Q: The target is a DUF3601 domain-containing protein from Bacillales, possibly just one domain of it: MHEQVVNRQPITHIEQKIGAIEKHTEQYKTDMMLYRDRIDIDGDSYPIAEVFDISYRYKENEVGFLYLHTSHGVRSYYITENPESFISSFREVEQK

The starting binder is an antibody Fv: VH: EVQLVESGGGLVQPGGSLRLSCAASGFTISDYYIHWVRKAPGKGLEWVARINPDSGSTRYADSVKGRFTISADTSKNTAYLQMNSLRAEDTAVYYCSRSDFARGNIIDYWGQGTLVTVSS VL: DIQMTQSPSSLSASVGDRVTITCRASQDISSYLAWYQEKPGKAPKLLIYSASTLQSGVPSRFSGSRSGTDFTLTISSLQPEDFATYYCQQTLKSPPTFGQGTKVEIK

In silico complex, binder last:
């Protein structure tokens, strides 16, 4: 193990599950993990070259949104922490 | 020393249930993804499920969705696979394995496996 | 799901032979591919990850390469302990699917 996390952004996944009797929604928290060559989200890897942009809507004390713009479409996540530090780190890694 | 020890395999009738255990030692399971991978007689490896024991997030192969449940008890450093509505095609050796969070799906250690036989 | 097509299904070789095994991904997976070795009665073992990075403790006669969505495992000089079944696995996204395996048998 020699990969170092450059930065991380707490996010919330919302997932609909169909149980034996009824449909229900599950929420779970994880980190969006920035490495020098990729972003990892819950075990899925997004190489930096495939991530075109990260945008967001966030106000203090409110649930916000973060948008990951990839070559395979836009992925949306809920956030409760300011993503500016994470995005700044992404910009630095991207220029390399 | 990293070890993963599976237990709970056995003979079960179609439609039955079985719970597999994976006792980990030499590392803390909340620092790793824990996977179940199976190998049916005469066939290759098939990934079954994964859990992040820290967050509780789970993923399943389509062939087992709705029938199998992966879980973890971090206080016991143990992962589990609850298998319900078992079918003959679920007959396999089931391996517990792990992957480093930084390596994602790259499996660096495997247990020795436990045999599940689903037969009338 | 990303499908991994591995070839050949089996091959026969002699000690000292150069052996190559190929694996093709159904879509771009960058270099997110691992190779495993499985011997009868034993758990699989990681050989190579990230297409070409050798796992610690694995002999240097093993190597991996990538060309687009085609991946190759090479054993430069086959040894008696290398008779086994080899699997590729894409490691990019769940489900992290395996190839069907290649059995390397003694000639």

Where does it sit?

A: Mainly on the target's strands and the Asp42–Gly43 loop. H: and L: mark the antibody's heavy and light chains, each numbered sequentially; target residues have no prefix. H:Tyr33 lies against the loop, H:Arg50 and H:Arg59 form salt bridges with Asp42, and H:Arg59 also reaches Asp44. L:Leu92 pairs backbone to backbone with Ser45. All structures and binding changes here are computed predictions, not measurements.

Q: With that design as the template, does changing L:serine 30 to tyrosine and L:serine 94 to arginine strengthen its hold?

A: No, predicted binding gets weaker. L:Ser30 only grazes Pro47, while the L:Ser94 backbone hydrogen-bonds to Asp44. The variant cannot be placed reliably, so neither mutation can be singled out.

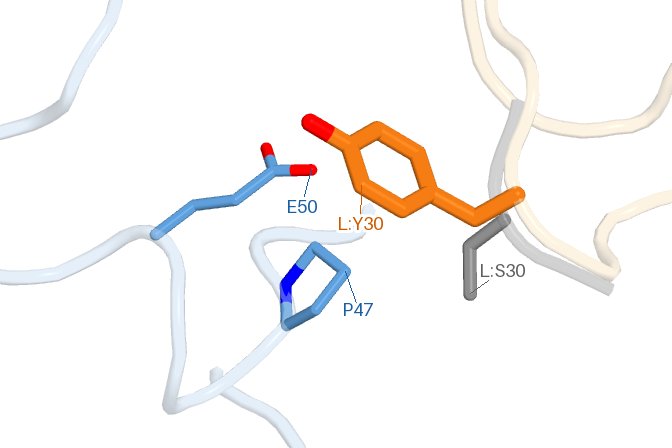
L:serine 30 to tyrosine, overlaid on the template's pose near Pro47 and Glu50, with the old side chain gray, the new one orange and target residues blue. In every panel, a dashed line is a polar contact in that particular model; the text counts only contacts that most of the models share.

Q: Does the variant with H:tyrosine 33 to phenylalanine and L:aspartate 28 to asparagine lose affinity?

A: Yes, affinity is predicted to fall. H:Tyr33 rests on Asp42 and Gly43 and hydrogen-bonds to the Gly43 backbone; L:Asp28 has no stable contact. With two mutations and no dependable pose, the cause is unclear.

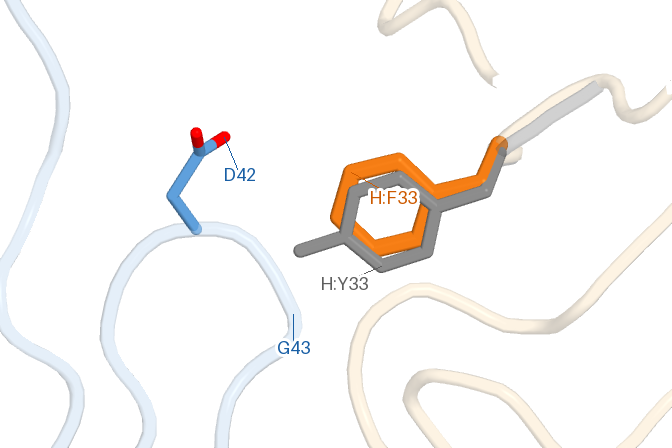
H:tyrosine 33 to phenylalanine, overlaid on the template's pose beside Asp42 and Gly43.

Q: Say we change H:serine 55 to tyrosine. Gain, loss, or no real change?

A: A predicted loss. This CDR-H2 serine just brushes Tyr28 and Lys29. The variant's placement is uncertain, leaving no contacts to explain the result.

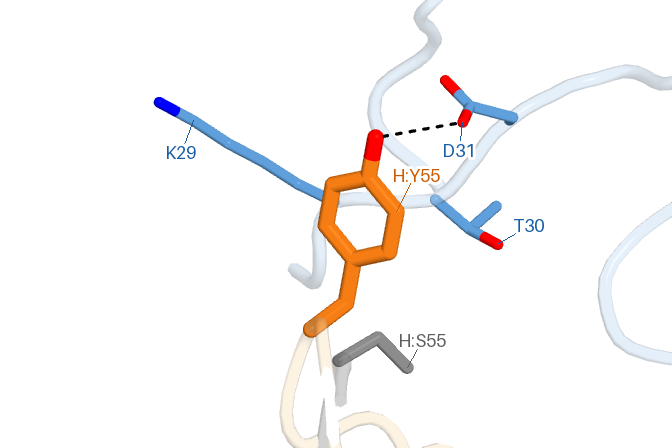
H:serine 55 to tyrosine, with Lys29, Thr30 and Asp31.

Q: Does L:tyrosine 32 to arginine make a better binder than the template?

A: No, they are predicted to be on par. The tyrosine lies against Arg38 and Ser45. Arginine keeps the Arg38 contact and hydrogen-bonds to Ser45, but brings two positive charges together. Elsewhere, new bonds to Asp42 and Asp44 may offset lost ones to Arg38, Gly43 and the Ser45 backbone. The template stays.

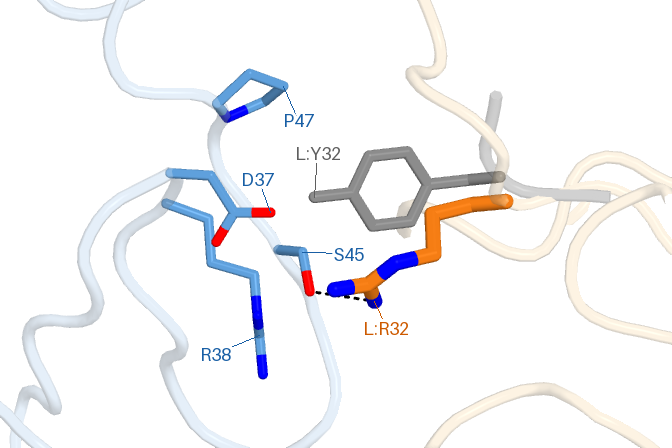
L:tyrosine 32 to arginine, with Asp37, Arg38, Ser45 and Pro47.

Q: Tell me plainly whether L:lysine 93 to arginine helps or harms.

A: It helps predicted binding. Both residues nestle against Asp44 and Tyr46 and hydrogen-bond to the Ser45 backbone, but arginine adds a salt bridge to Glu50, on a helix. Its longer reach and broad charged tip probably make that possible. This variant becomes the template.

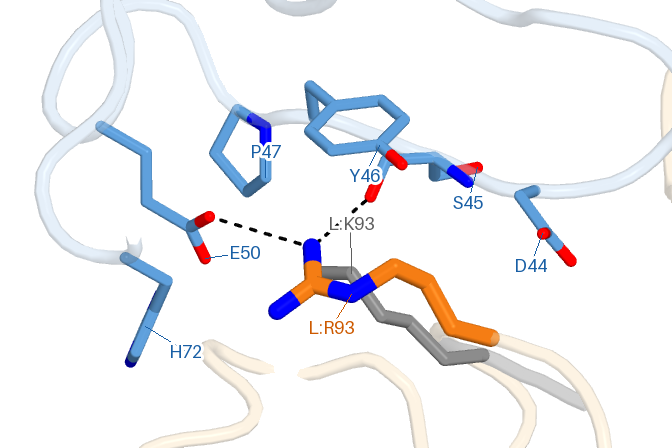
L:lysine 93 to arginine, with Asp44, Ser45, Tyr46 and Glu50.

Q: Does H:arginine 59 to asparagine, together with L:serine 94 to aspartate, strengthen binding?

A: No, modelled binding weakens and the pose changes. H:Arg59 bridges to Asp42 and Asp44, whereas asparagine finds no lasting partner. L:Ser94 hydrogen-bonds to Asp44, whereas aspartate merely skims Phe52. Removing a positive charge and adding a negative one plausibly suits this acidic patch poorly, though their effects cannot be separated.

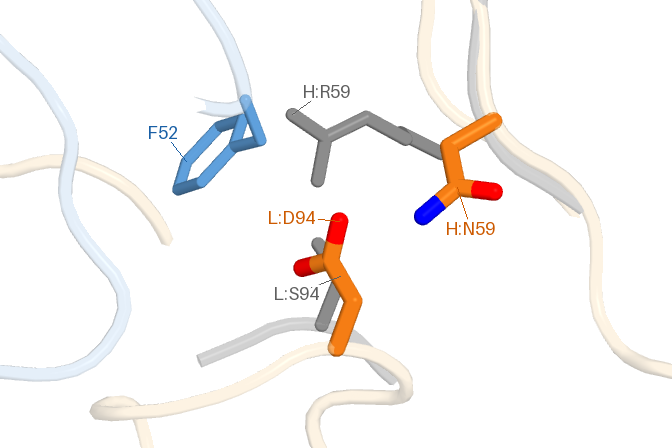
H:arginine 59 to asparagine and L:serine 94 to aspartate near Phe52, with the template overlaid on the new pose.

Q: Does the H:arginine 50 to tyrosine variant lose affinity?

A: Yes, it is expected to. Arginine holds Asp42 through a salt bridge and a hydrogen bond to its backbone. With tyrosine, the antibody sits differently and the ring only grazes Phe52. A neutral ring apparently cannot replace this charged anchor.

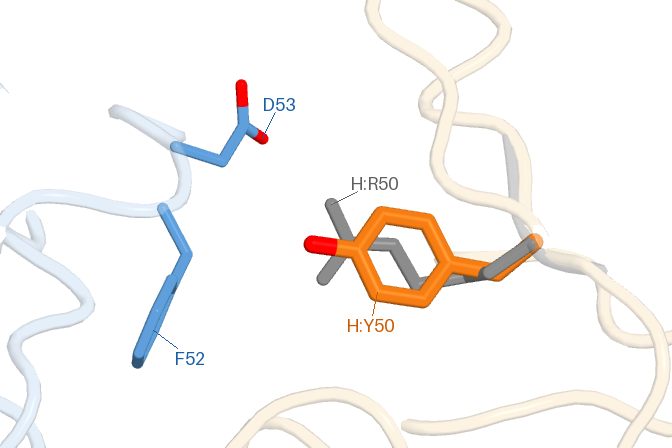
H:arginine 50 to tyrosine near Phe52 and Asp53, with the template overlaid on the new pose.

Q: Suppose we change H:serine 99 to alanine. Gain, loss, or no real change?

A: A predicted gain. Neither residue makes stable contact with the target, but further along CDR-H3, H:Arg103 gains salt bridges to Glu3 and Asp37 while also approaching the like-charged Arg38. Removing the hydroxyl may let the loop settle differently. The alanine joins the template.

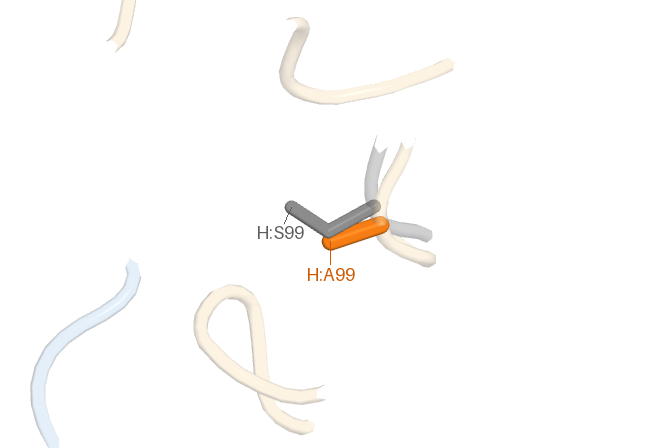
H:serine 99 to alanine, with no target residue close enough to draw.

Q: Is the variant with H:serine 55 to tyrosine and H:alanine 102 to histidine a better binder than the template?

A: Yes, it is predicted to be better. H:Tyr55 rests on Lys29 and Thr30, where serine hardly reaches the surface. H:Ala102 makes only glancing contacts, whereas histidine presses against Glu3 and Tyr35, hydrogen-bonds to Tyr35, and bonds to Arg38 through its backbone. Elsewhere, H:Phe101 meets Met33, H:Arg59 bonds to Tyr28, and the H:Arg50 salt bridge moves from Asp42 to Asp44.

The larger side chains may fill gaps, but neither earns separate credit, especially as the tyrosine alone fares worse on the starting design. Both enter the template.

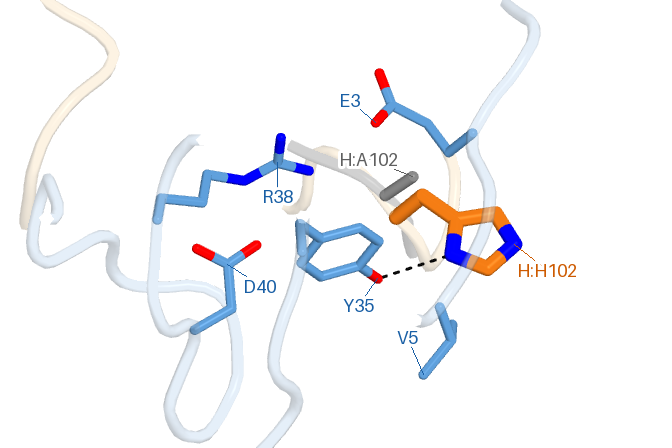
H:alanine 102 to histidine, with Glu3, Val5, Tyr35, Arg38 and Asp40.

Q: Does H:arginine 103 to serine help or harm?

A: It harms predicted binding. Arginine lies against Met1 and pairs with Glu3; serine scarcely reaches Met1. The contacts of H:Phe101 with Met33 and H:His102 with Glu3 also disappear. Those losses seem to outweigh new bonds to Asp42 and any relief from repulsion by Arg38.

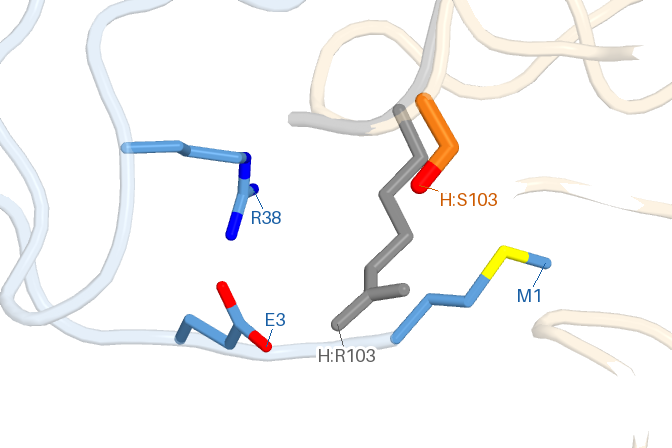
H:arginine 103 to serine, with Met1, Glu3 and Arg38.

Q: Does H:threonine 58 to valine, with L:arginine 93 to histidine, tighten the hold?

A: No, computed binding gets weaker. H:Thr58 has no regular partner, and valine only brushes Glu15. Histidine preserves the contacts with Asp44, Ser45 and Tyr46 but loses the Glu50 salt bridge, and L:Asp28 now sits near that like-charged glutamate. The missing bridge is a likely contributor, though this variant does not isolate it.

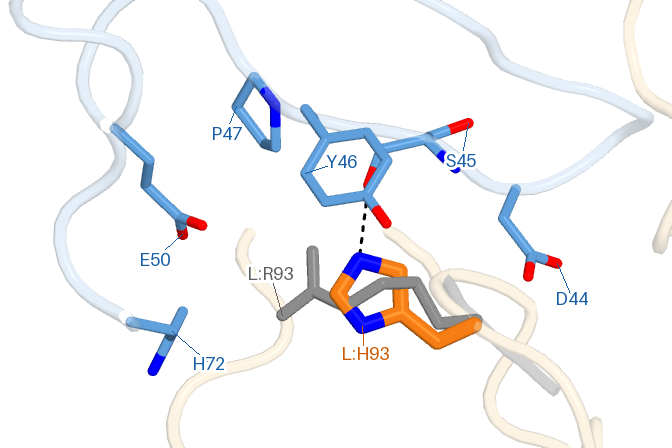
L:arginine 93 to histidine, with Asp44, Ser45, Tyr46 and Glu50.

Q: Is affinity lost with H:tyrosine 33 to arginine and L:arginine 93 to threonine?

A: Yes, predicted affinity drops sharply. The pose changes: H:Arg33 pairs with Asp44 instead of covering Asp42 and Gly43, and L:Thr93 bonds to Asp40 instead of contacting Asp44, Tyr46 and Glu50. Altering both positions probably removes too much support for the original arrangement.

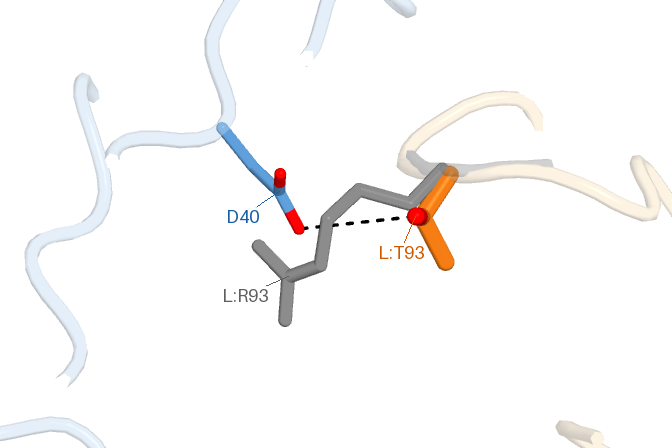
L:arginine 93 to threonine near Asp40, with the template overlaid on the new pose.

Q: Take H:tyrosine 33 to phenylalanine alone. Gain, loss, or no real change?

A: No real change is predicted. Phenylalanine still covers Asp42 and Gly43 but gives up the hydrogen bond, so the hydroxyl looks dispensable here. The earlier paired loss may therefore reflect L:Asn28 or the different template. Tyrosine stays.

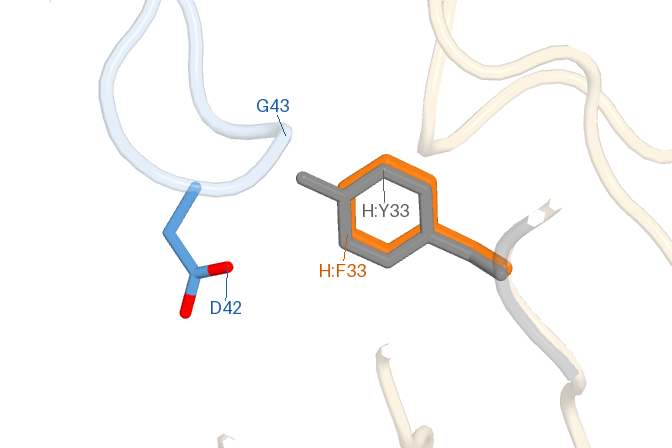
H:tyrosine 33 to phenylalanine, with Asp42 and Gly43.

Q: Does H:tyrosine 33 to isoleucine make a better binder?

A: No, it is predicted to be a far poorer one. No reliable pose emerges. Since phenylalanine is tolerated, a flat ring probably fits against Asp42 and the exposed Gly43 backbone in a way that a branched aliphatic side chain cannot.

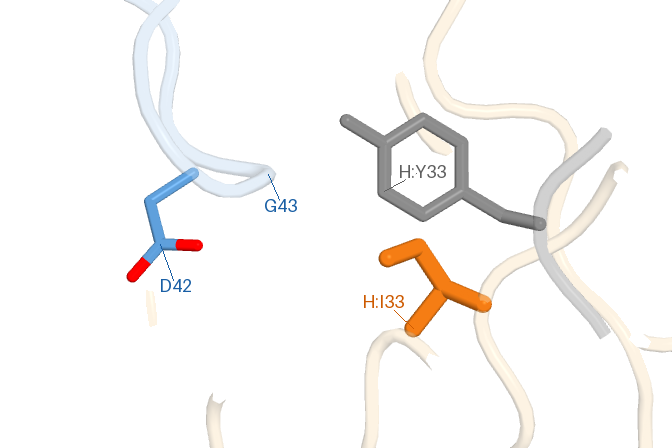
H:tyrosine 33 to isoleucine, with Asp42 and Gly43.

Q: Plainly, does L:tyrosine 49 to methionine help or harm?

A: Neither, really, in the prediction. This framework tyrosine touches the target's Met1. Methionine loses that contact, as does H:Ile106, suggesting that these two contacts contribute little. The template is unchanged.

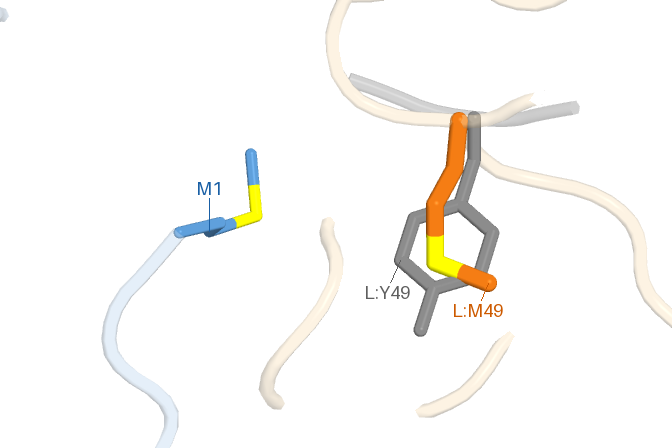
L:tyrosine 49 to methionine, with the target's Met1.

Q: Does L:arginine 93 to leucine strengthen binding?

A: No, modelled binding gets much weaker. Leucine still touches Asp44 but loses the Tyr46 contact, the Ser45 hydrogen bond and the Glu50 salt bridge. L:Tyr32 also leaves Pro47. A shorter, nonpolar side chain appears ill suited to this acidic stretch.

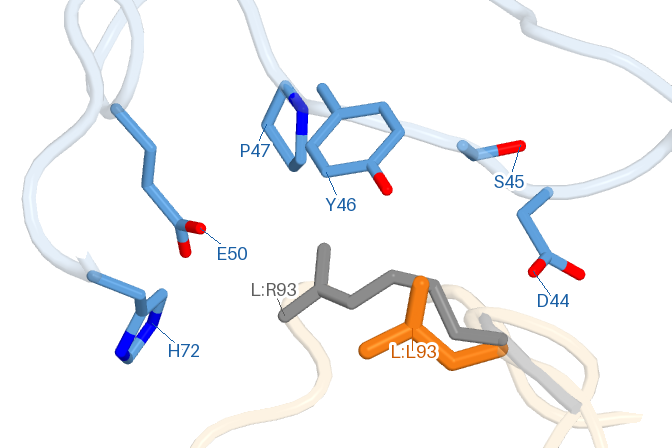
L:arginine 93 to leucine, with Asp44, Ser45, Tyr46 and Glu50.

Q: Which design comes out best overall?

A: The one combining L:lysine 93 to arginine, H:serine 99 to alanine, H:serine 55 to tyrosine and H:alanine 102 to histidine. It is predicted to bind far better than the start, with a confidently modelled interface.

Its sequence is: VH: EVQLVESGGGLVQPGGSLRLSCAASGFTISDYYIHWVRKAPGKGLEWVARINPDYGSTRYADSVKGRFTISADTSKNTAYLQMNSLRAEDTAVYYCSRADFHRGNIIDYWGQGTLVTVSS VL: DIQMTQSPSSLSASVGDRVTITCRASQDISSYLAWYQEKPGKAPKLLIYSASTLQSGVPSRFSGSRSGTDFTLTISSLQPEDFATYYCQQTLRSPPTFGQGTKVEIK

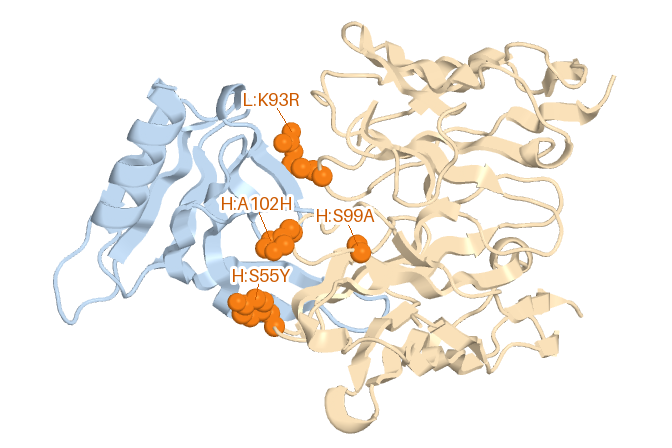
The final complex, with the target pale blue, the binder pale orange and the mutated side chains as orange spheres.

Q: What does this target want from a binder?

A: The predictions favor arginines facing its acidic residues: H:Arg50 and probably H:Arg59 at Asp42 and Asp44, L:Arg93 at Glu50, and H:Arg103 at Glu3. They also favor an aromatic ring at H:33, either tyrosine or phenylalanine, over the Asp42–Gly43 loop. Around that core, they prefer alanine at H:99 and the combination of H:Tyr55 and H:His102, while L:Leu92 and L:Ser94 keep their hydrogen bonds to Ser45 and Asp44.

They argue against swapping those arginines for neutral residues, particularly leucine at L:93, and against removing the ring at H:33. Charged residues at L:94 also deserve caution, although that evidence comes only from paired mutations.